Tuning an antibody against a YCII-related domain

Our target is a small YCII-related domain-containing protein from the Bacteroidota/Chlorobiota group, and the sequence we use may be just one domain of it.

Target sequence: MKHFVVEIIYKASIEKISELRPVHREFLKKGYEKGLLLVSGPQTPQIGGIVIARAESMEEIAEYFSGDPYSTANAAHYQFIEFTPVSRQEFMNGWINDK

The site combines exposed strands, neighbouring helices and the loops between them. Facing it is an antibody Fv, a paired heavy-chain and light-chain variable domain.

Starting design: VH: QVQLQETGGGLVQPGGSMKISCVTSGFTNNNFVTSWVRQSPGKGLEWVAEIQYIGKVSTTYYAPSVKGRFTVSRDDSQNMVYLQMNNLRAEDTGIYYCAQLEMRAFYFAYWGQGTTVTVSS VL: DIVLTQTPLTLPVSPGQRATISCRASQSLSSYNGRSLNWYQQKPGQPPKLLVHAISNLASGVPARFSGSGSGTDFTLTIHPVEPEDFATYYCQQDGDDPLTFGGGTKLEIK

Structure prediction before any mutation:
């Protein structure tokens, strides 16, 4: 199991992003239900969003996000940053050590 | 060192097809966007299409003026990006550049030398 | 699509003078922390070269005599003092909304 920061960078205007946000949030709910996503939210300043995720490969998490309404509407680009969680709060051990 | 080079341009009749290529080098290819930008005499610069490639997954986007006629693709084994152009029109004439789009700020950081496509009877 | 209108189309200047090039957007450009407008230089037979990104940030290796400014719909590129190597065509490009669009260009010419 590998761990990622997924950075969503808005390409479209804030008006277009706001129109798509409800369906984007429904898309993320499916990722949470599958156990791929830990936490997500808008960046500060609001140039995009951040998602903390896990998957067996970068290809798996990229494939998941290729179905994001922001992606299919050409409203955002994605950066996937793999990292190794070596320091954590103990309550995170289930997320980090889960198969 | 990032380098891009286009090949494959030439003369084609209206309604015809042409495929042009971009060789990319000097990239560590995790999160990279290659774009096609064209320049016509008297009309200036126009973004045409782009491809983001992450592993084996690719996502493509097109300008409205070419959507449905042009297809951008990539060959993993050769660091090649292609632009397949179908149903060409006189207004598609120009110099076609491949360029690297900066992911966080959407400017074109590196450009190839360009290849000329001429659509004429 | 956002239309960018550059003025003047041709700008004759002498070396040592100040050149000011304007770019006007058909809609106010949204800025996501310094994104909205970029500038490129193009010399004959060459591809465009990035000069300024995020309105005012100089690209690597660009001399300090270049500067960008503006907000909303109105943006400028200033060259002071103009040097002989600066005679070229300059393009603005917006990244405030999809699709990305370019201005029509301003040719800086020797007076």
């Amino acid at each position: 199991m590998k761990h990622f920061v997924v950075e969503i960078i808005y390409k479209a205007s804030i008006e277009k992003i706001s129109e798509l946000r409800p369906v984007h949030r429904e898309f993320l709910k499916k990722g949470y239900e599958k156990g791929l996503l830990l936490v997500s939210g808008p960046q500060t300043p609001q140039i995009g969003g951040i998602v903390i995720a896990r998957a067996e490969s970068m290809e798996e998490i990229a494939e998941y996000f290729s179905g994001d309404p922001y992606s299919t509407a050409n409203a955002a680009h994605y950066q996937f940053i793999e990292f190794t969680p070596v320091s954590r709060q103990e309550f995170m051990n289930g997320w980090i050590n889960d198969k | 060192q990032v380098q891009l080079q286009e090949t494959g341009g030439g003369l084609v009749q209206p309604g015809g097809s042409m495929k042009i290529s971009c060789v990319t080098s000097g990239f560590t290819n995790n999160n990279f966007v290659t774009s096609w930008v064209r320049q016509s005499p008297g009309k200036g610069l126009e973004w045409v299409a782009e491809i983001q490639y992450i592993g084996k997954v690719s996502t493509t986007y097109y300008a409205p003026s070419v959507k449905g006629r042009f297809t951008v693709s990539r060959d993993d084994s050769q660091n090649m990006v292609y632009l397949q152009m179908n149903n060409l029109r006189a207004e598609d004439t120009g110099i076609y550049y491949c360029a690297q789009l900066e992911m966080r700020a959407f400017y074109f950081a590196y450009w190839g030398q360009g290849t000329t496509v001429t659509v004429s009877s | 699509d956002i239309v960018l209108t550059q003025t003047p189309l041709t700008l004759p200047v002498s070396p040592g003078q100040r050149a000011t090039i304007s770019c006007r957007a058909s809609q106010s450009l949204s800025s996501y922390n310094g994104r909205s407008l970029n500038w490129y230089q193009q010399k004959p037979g060459q591809p465009p070269k990035l000069l300024v990104h995020a309105i005012s940030n100089l690209a690597s290796g660009v001399p300090a005599r270049f500067s960008g400014s503006g907000s909303g719909t109105d943006f400028t590129l200033t060259i002071h003092p103009v040097e002989p190597e600066d005679f070229a065509t300059y393009y603005c490009q917006q990244d405030g909304d999809d699709p990305l669009t370019f201005g029509g260009g301003t040719k800086l010419e020797i007076k």

Numbering runs sequentially along each chain as shown. Every structure and binding effect here is computed, and none is measured. Each trial mutates the best design so far, which we call the template.

At the outset, the heavy chain covers the target strand from His77 to Phe80 and the helix around Ala62, while the light chain meets the stretch from Tyr10 to Lys16, along with Gln46 and Ile47. Both chains reach target Lys11.

We begin with light-chain Tyr32Phe, in CDR-L1. The tyrosine hydrogen-bonds to the backbone of target Ala12 and rests against Ile14, Gln46 and Ile47. The design ranks about the same, so the template stays. Phenylalanine gives up the hydrogen bond but keeps the other contacts and adds target Tyr10, Ser13 and Ile17. Extra packing may offset the missing hydroxyl, or that bond may simply be worth little.

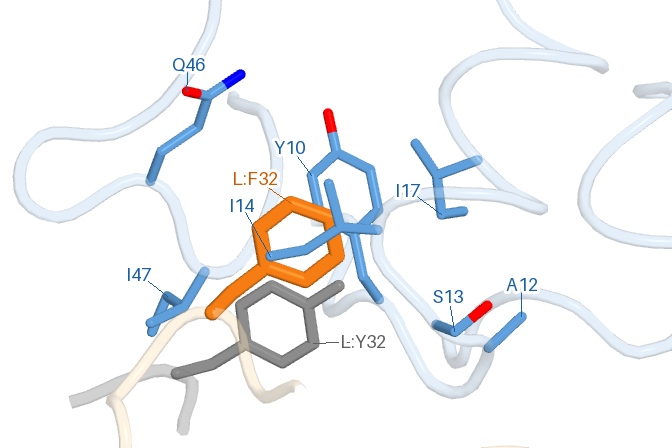
Light-chain Tyr32Phe, with the old side chain in gray, the new one in orange, and target residues including Ala12, Ile14 and Ile47 in blue. These views use one predicted model apiece and draw its polar contacts as dashes; the text follows the consensus of the predictions, so the two can differ.

Next is heavy-chain Ile54Ser, in CDR-H2, where isoleucine lies against target Met58, Ala62 and Phe80. The ranking is essentially unchanged, and we keep isoleucine. Serine only grazes Met58 and Phe80. We might expect a cost for retreating from a hydrophobic patch, so this particular contact apparently contributes little.

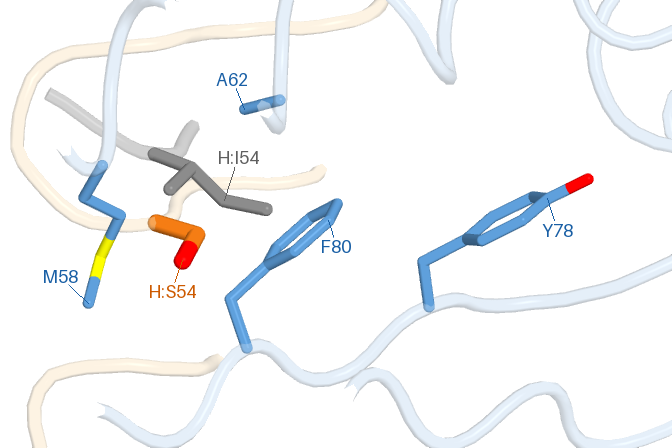
Heavy-chain Ile54Ser with target Met58, Ala62, Tyr78 and Phe80.

In CDR-H3, heavy-chain Phe106His replaces a ring that touches target Ile9, Tyr10, Lys11 and His77. It ranks level with the template and is set aside. Histidine keeps the Lys11 contact and hydrogen-bonds to the Tyr10 backbone, plausibly an even trade of packing for a polar interaction.

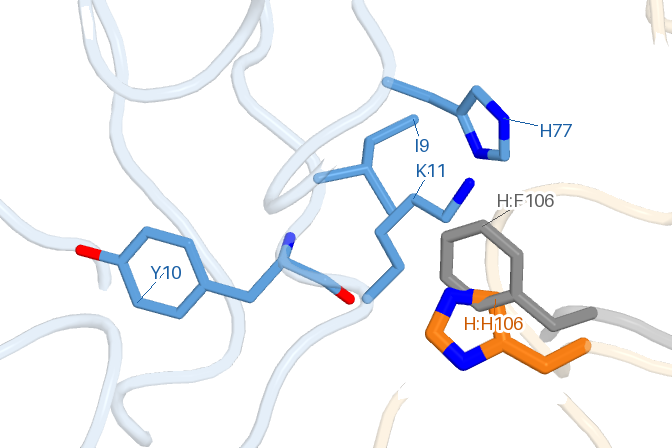
Heavy-chain Phe106His with target Ile9, Tyr10, Lys11 and His77.

Heavy-chain Phe106Leu starts from the same phenylalanine and the same contacts. This design ranks better and becomes the template. Leucine itself touches only target Lys11, but heavy-chain Met103 now meets target Ile9, and heavy-chain Arg104 hydrogen-bonds to target Gln79. A compact aliphatic side chain may let the loop settle against the strands in a way that neither ring does.

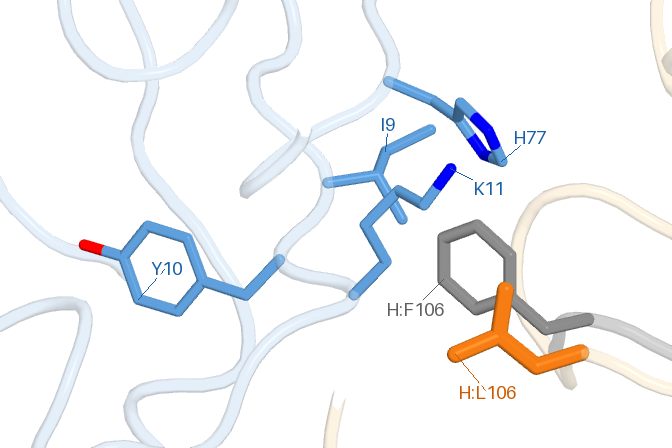
Heavy-chain Phe106Leu with target Ile9, Tyr10, Lys11 and His77.

Now consider heavy-chain Arg104Met. The arginine forms a salt bridge with target Glu7, lies along Ile9 and hydrogen-bonds to Gln79. The mutant is predicted to bind more weakly, so arginine stays. Methionine retains only the Ile9 contact, and a restored bond from light-chain Tyr32 to the target Ala12 backbone does not compensate. Methionine can mimic arginine's hydrocarbon stem, which suggests that the charged tip is what matters.

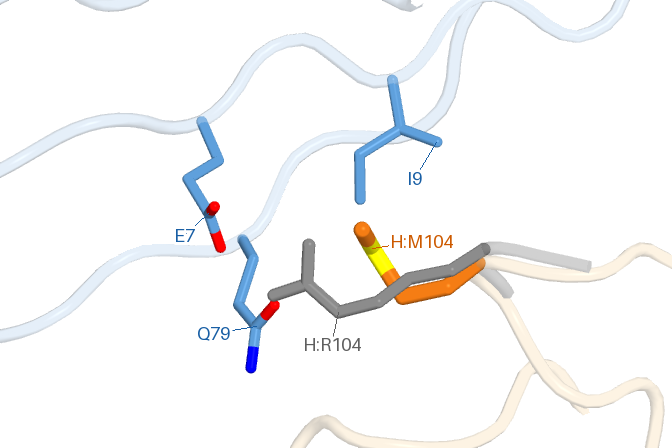
Heavy-chain Arg104Met with target Glu7, Ile9 and Gln79.

Light-chain Asp98Val takes us to CDR-L3. In the current template, this aspartate touches target Lys11 and Ala12, hydrogen-bonds to Asn74, and uses its backbone to bond with Lys16. The design ranks higher, and valine is carried forward. The Asn74 bond goes, but the packing and the backbone bond survive. Meanwhile, the heavy-chain Met103 backbone bonds to target His77, and light-chain Gly96 makes a backbone-to-backbone bond with target Ser13. Valine probably covers the hydrocarbon parts of Lys11 and Ala12 without the cost of stripping water from a carboxylate.

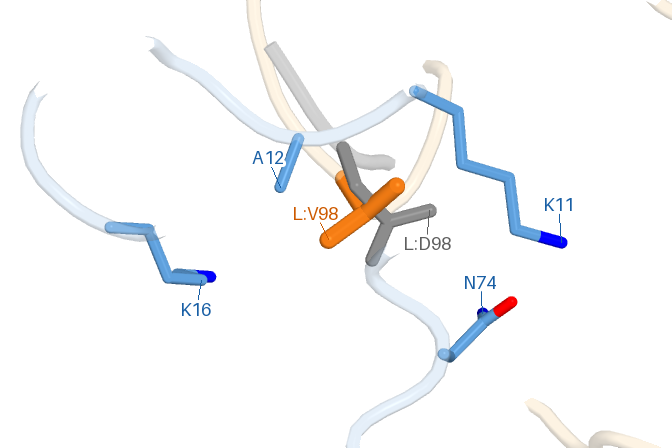
Light-chain Asp98Val with target Lys11, Ala12, Lys16 and Asn74.

The next trial pairs heavy-chain Val57Lys with light-chain Asp97Pro. The valine sits against target Glu59 and Ala62. The aspartate hydrogen-bonds to both the backbone and side chain of target Ser13 and forms a salt bridge with Lys16. The pair ranks far worse and is dropped. The complex cannot be modelled with confidence, so we have no reliable new contacts to read. Proline would remove the carboxylate and constrain the loop, while lysine might crowd the helix, but we cannot divide the blame.

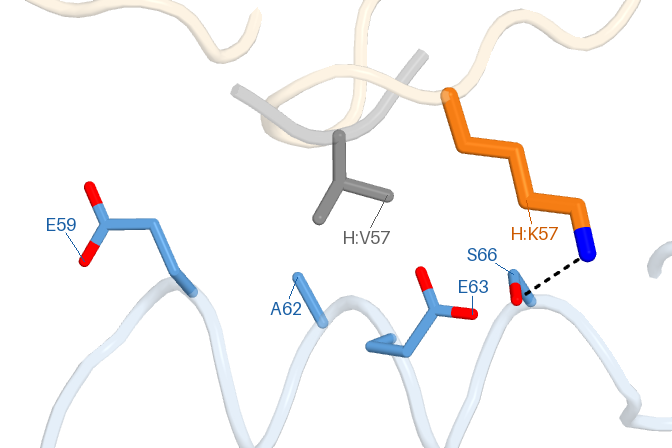
Heavy-chain Val57Lys with target Glu59, Ala62, Glu63 and Ser66.

Heavy-chain Asn31His changes a CDR-H1 residue that by now only brushes target Gln79. The ranking holds steady, and so does the template. Histidine makes the same glancing contact, as we might expect at the rim of an interface.

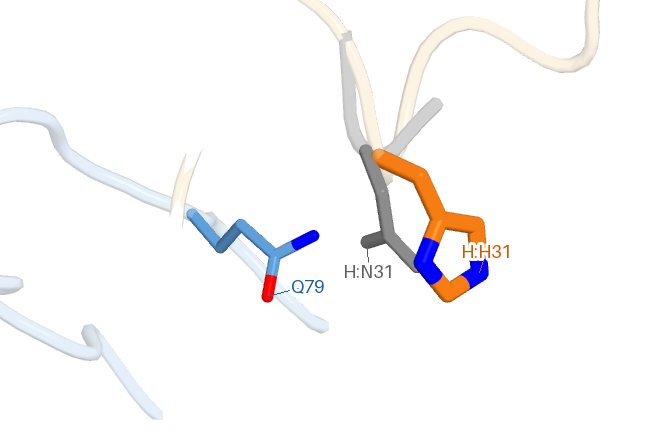
Heavy-chain Asn31His with target Gln79.

We then combine heavy-chain Thr34Ile and light-chain Leu100Phe, in CDR-H1 and CDR-L3. Neither original residue has a stable contact with the target. Together they are predicted to bind more tightly, and both enter the template. The isoleucine stays out of contact, while the phenylalanine reaches target Lys11. Heavy-chain Gln52 and Leu101 now lean on target His77, and light-chain Tyr32 reaches target Ile17. In exchange, heavy-chain Glu50 loses its bond to His77, and some packing on target Met58 and Ile9 disappears. An aromatic ring suits the long stem of a lysine, but the isoleucine could also help from within the antibody, so the credit belongs to the pair.

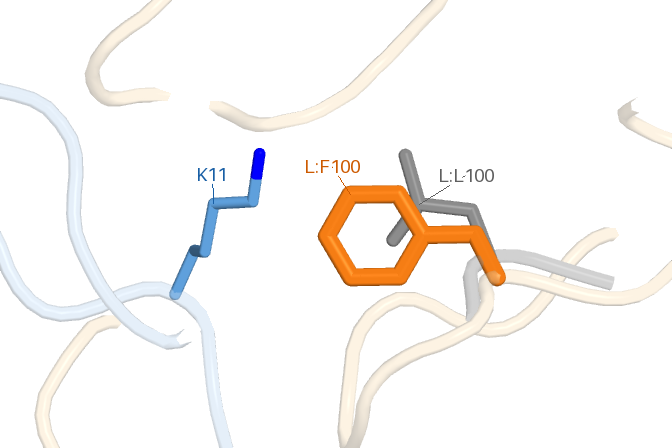
Light-chain Leu100Phe with target Lys11.

With light-chain Tyr32Pro we revisit a tyrosine that now touches target Tyr10, Ile14, Ile17 and Gln46 and hydrogen-bonds to Arg21. The design ranks no differently, and tyrosine remains. Proline touches only target Ile47, and light-chain Val98 loses a contact with target Asn74. The contacts do not explain why so much can go at no apparent cost.

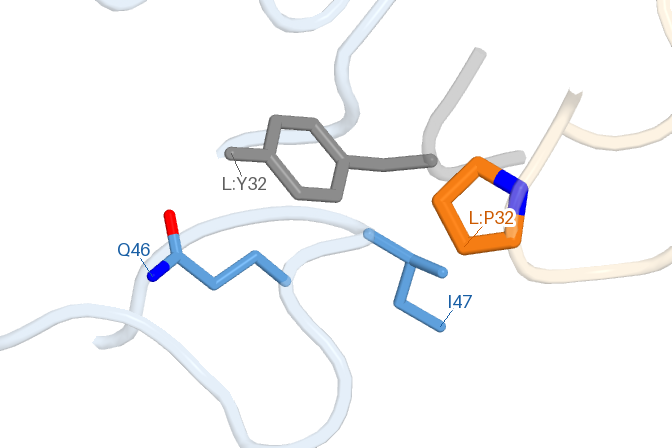
Light-chain Tyr32Pro with target Gln46 and Ile47, the old binder laid onto the new pose.

Heavy-chain Gly55Ala adds a methyl group in CDR-H2, where the glycine makes no lasting target contact. It ranks better, giving us a new template. Alanine meets target Met58. Nearby, heavy-chain Gln52 switches its hydrogen bond from the target Tyr78 backbone to Asn74, heavy-chain Thr59 gains target Ser66, and heavy-chain Val57 lets go of target Glu59. The methyl may both fill a small hydrophobic gap and steady the loop in a slightly different position.

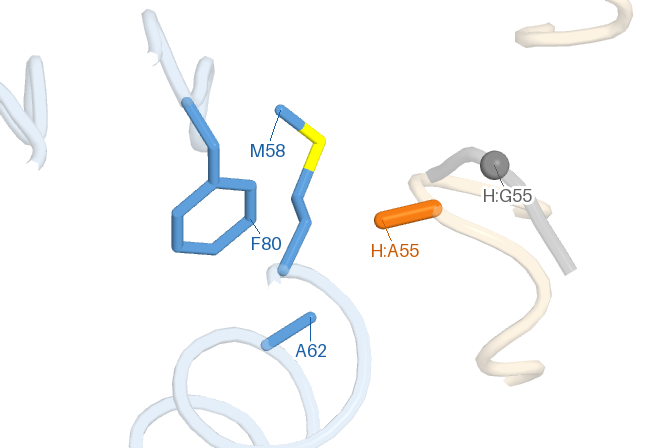
Heavy-chain Gly55Ala with target Met58, Ala62 and Phe80.

Light-chain Gly96Asp alters the glycine whose backbone bonds to that of target Ser13. The result is a tie in rank, and we keep glycine. Aspartate preserves the bond and adds no side-chain contact. CDR-L1 shifts, gaining bonds to the target Tyr10 and Ala12 backbones and contact with Ile47, while losing Gln46. There appears to be room for aspartate, but little for it to do.

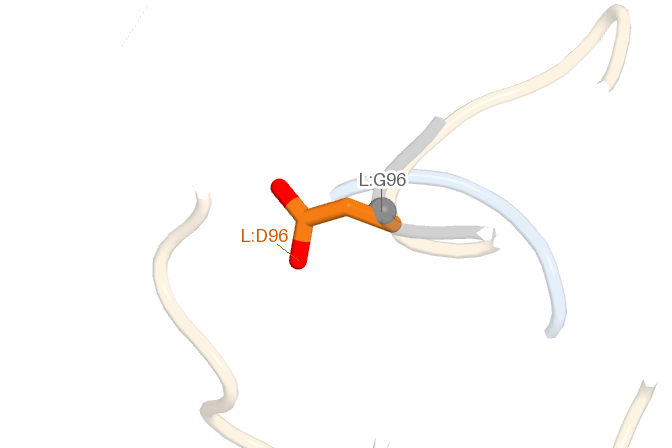
Close-up of light-chain Gly96Asp, with no target residue near enough to be drawn.

Now take light-chain Asp95Pro together with light-chain Phe100Leu. The aspartate only skims target Lys11, while the phenylalanine lies against it. This design is predicted to bind far more weakly and is discarded. Proline still skims Lys11, and leucine loses contact. Heavy-chain Gln52, Thr59 and Leu101 release target Asn74, Ser66 and His77, respectively, although heavy-chain Asn31 gains a bond to the target Tyr78 backbone. Uncovering the lysine and distorting CDR-L3 could both contribute.

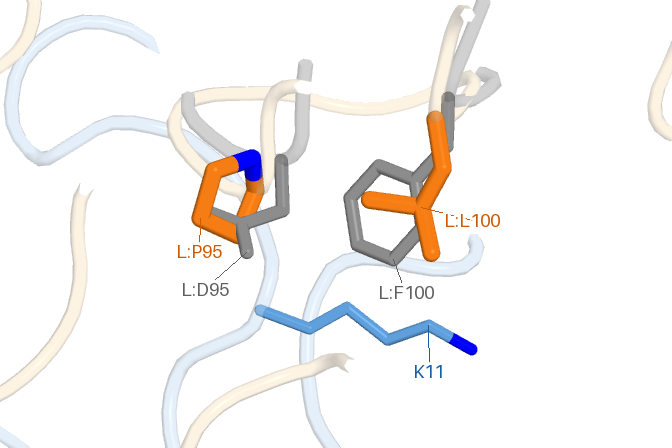
Light-chain Asp95Pro and Phe100Leu with target Lys11.

Light-chain Asp95Phe changes that same aspartate alone, at its marginal contact with target Lys11. It ranks far lower, and the template stands. Phenylalanine is just as marginal, yet the heavy chain loses its Gln52 bond to target Asn74, its Thr59 contact with Ser66 and its Met103 backbone bond to His77. Direct contacts at this position cannot explain the drop. The aspartate may support the loop's shape or supply negative charge near Lys11, and proline would also be a poor substitute in either role.

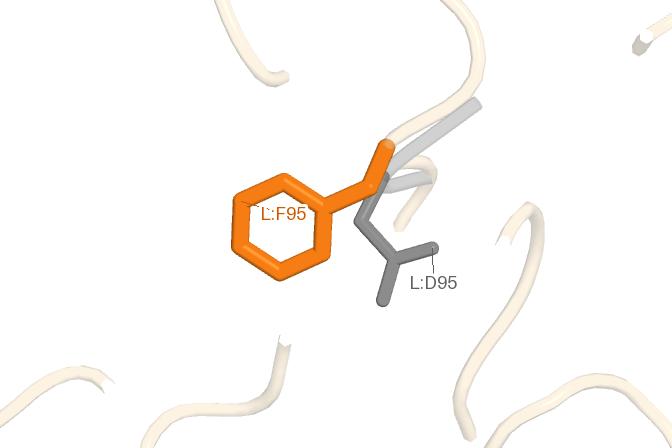
Close-up of light-chain Asp95Phe, with no target residue near enough to be drawn.

Light-chain Tyr32Asn swaps out a ring currently resting on target Tyr10, Ile14, Gln46 and Ile47. The two designs rank about equally, so nothing is carried forward. Asparagine makes only faint contact with Ile14, Gln46 and Ile47. Since phenylalanine, proline and asparagine are all tolerated, this position seems to matter much less than its broad contact suggests.

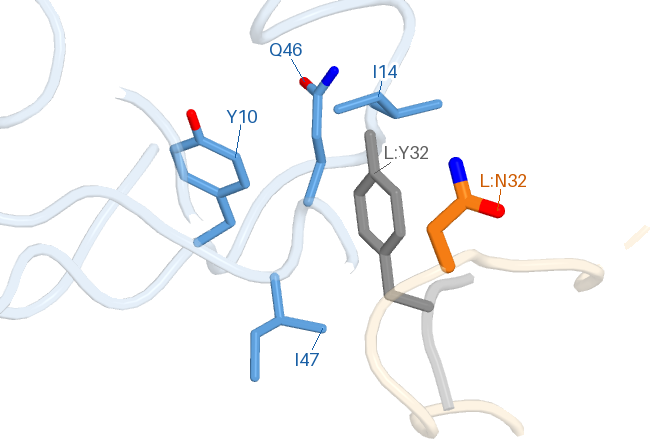
Light-chain Tyr32Asn with target Tyr10, Ile14, Gln46 and Ile47.

In light-chain Gly96Val, we again start from the glycine bonded backbone to backbone with target Ser13. The mutant ranks lower, and glycine is retained. The bond persists, but heavy-chain Thr59 loses target Ser66. Because aspartate is tolerated, merely having a side chain is unlikely to be the problem. Valine branches close to the backbone and may strain the loop.

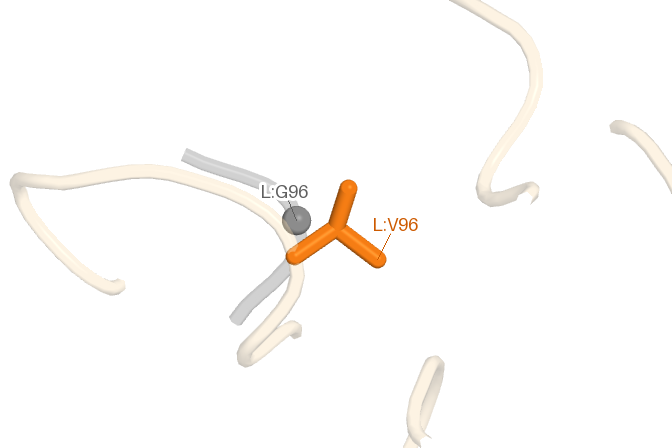
Close-up of light-chain Gly96Val, with no target residue near enough to be drawn.

Heavy-chain Ile54Leu comes paired with light-chain Arg35Ile. The isoleucine now touches only target Phe80, and the arginine, in CDR-L1, has no consistent target contact. The combination ranks worse and is not kept. Leucine adds target Met58, and the new light-chain isoleucine makes no stable contact. Heavy-chain Gln52 swings back from target Asn74 to the Tyr78 backbone, and heavy-chain Thr59 leaves target Ser66. Leucine may displace CDR-H2, or the arginine may have a supporting role, and this trial cannot separate the two.

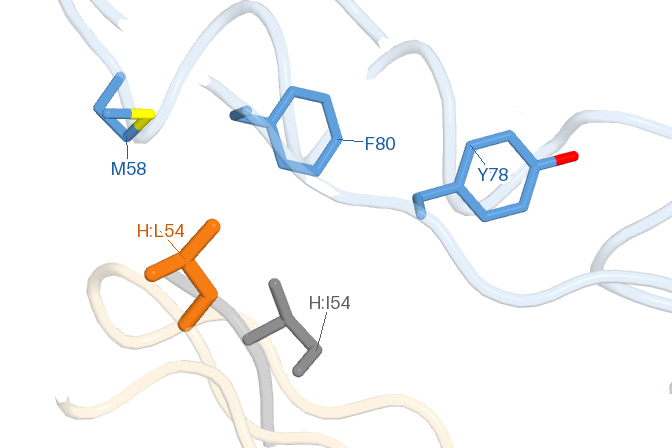
Heavy-chain Ile54Leu with target Met58, Tyr78 and Phe80.

Heavy-chain Val57Leu lengthens a side chain that sits against target Ala62 and Glu63. Predicted binding is weaker, so valine stays. Leucine also reaches target Glu59, but again heavy-chain Gln52 trades target Asn74 for the Tyr78 backbone, and heavy-chain Thr59 loses target Ser66. The longer side chain may prop the loop away from its preferred seat on the helix, which could apply to the earlier lysine too.

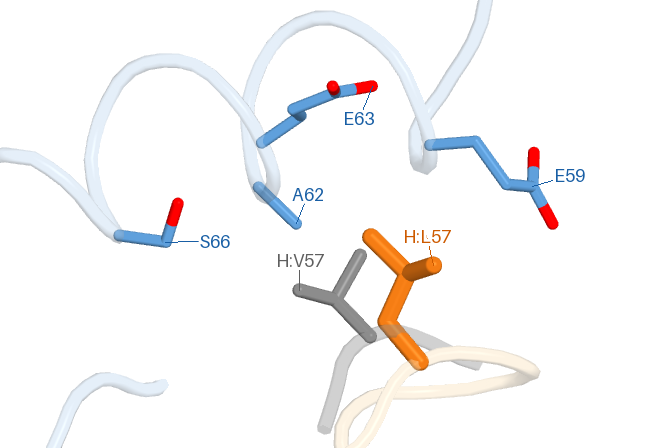
Heavy-chain Val57Leu with target Glu59, Ala62, Glu63 and Ser66.

The best design overall therefore carries heavy-chain Thr34Ile, Gly55Ala and Phe106Leu, with light-chain Asp98Val and Leu100Phe. It ranks far better than the starting design, and its interface is predicted with confidence.

Final design: VH: QVQLQETGGGLVQPGGSMKISCVTSGFTNNNFVISWVRQSPGKGLEWVAEIQYIAKVSTTYYAPSVKGRFTVSRDDSQNMVYLQMNNLRAEDTGIYYCAQLEMRALYFAYWGQGTTVTVSS VL: DIVLTQTPLTLPVSPGQRATISCRASQSLSSYNGRSLNWYQQKPGQPPKLLVHAISNLASGVPARFSGSGSGTDFTLTIHPVEPEDFATYYCQQDGDVPFTFGGGTKLEIK

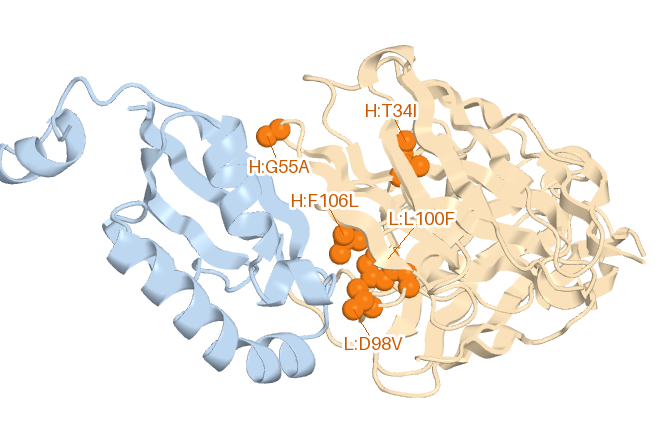
The whole final complex, with the target in pale blue, the binder in pale orange, and side chains that differ from the start as orange spheres.

So what does this target want? Around target Lys11, the predictions favor hydrophobic cover from heavy-chain Leu106 and light-chain Val98 and Phe100, the last adopted together with heavy-chain Ile34. Heavy-chain Glu50 supplies the lysine's salt bridge. They also favor arginine at heavy-chain position 104, facing target Glu7 and Gln79, and aspartate at light-chain position 95, despite its slight contact. Light-chain Asp97 links target Ser13 and Lys16 and looks worth preserving, though it is never changed alone.

Along the target helix, the predictions favor small nonpolar side chains, with heavy-chain Ala55 against Met58 and heavy-chain Val57 against Ala62 and Glu63. The accompanying contacts, heavy-chain Gln52 with target Asn74 and heavy-chain Thr59 with target Ser66, repeatedly vanish in lower-ranking designs. Target His77 is held by heavy-chain Val33, Leu101 and Met103, none of which is varied here. Light-chain position 32 is permissive, and heavy-chain positions 31 and 54 accept histidine and serine, respectively.

The predictions argue against removing the charge at heavy-chain position 104, lengthening heavy-chain position 57, placing phenylalanine at light-chain position 95 or valine at 96, and using either combination that puts proline into CDR-L3. They favor side chains that let the loops sit well against the target, even where a larger one would touch more of it.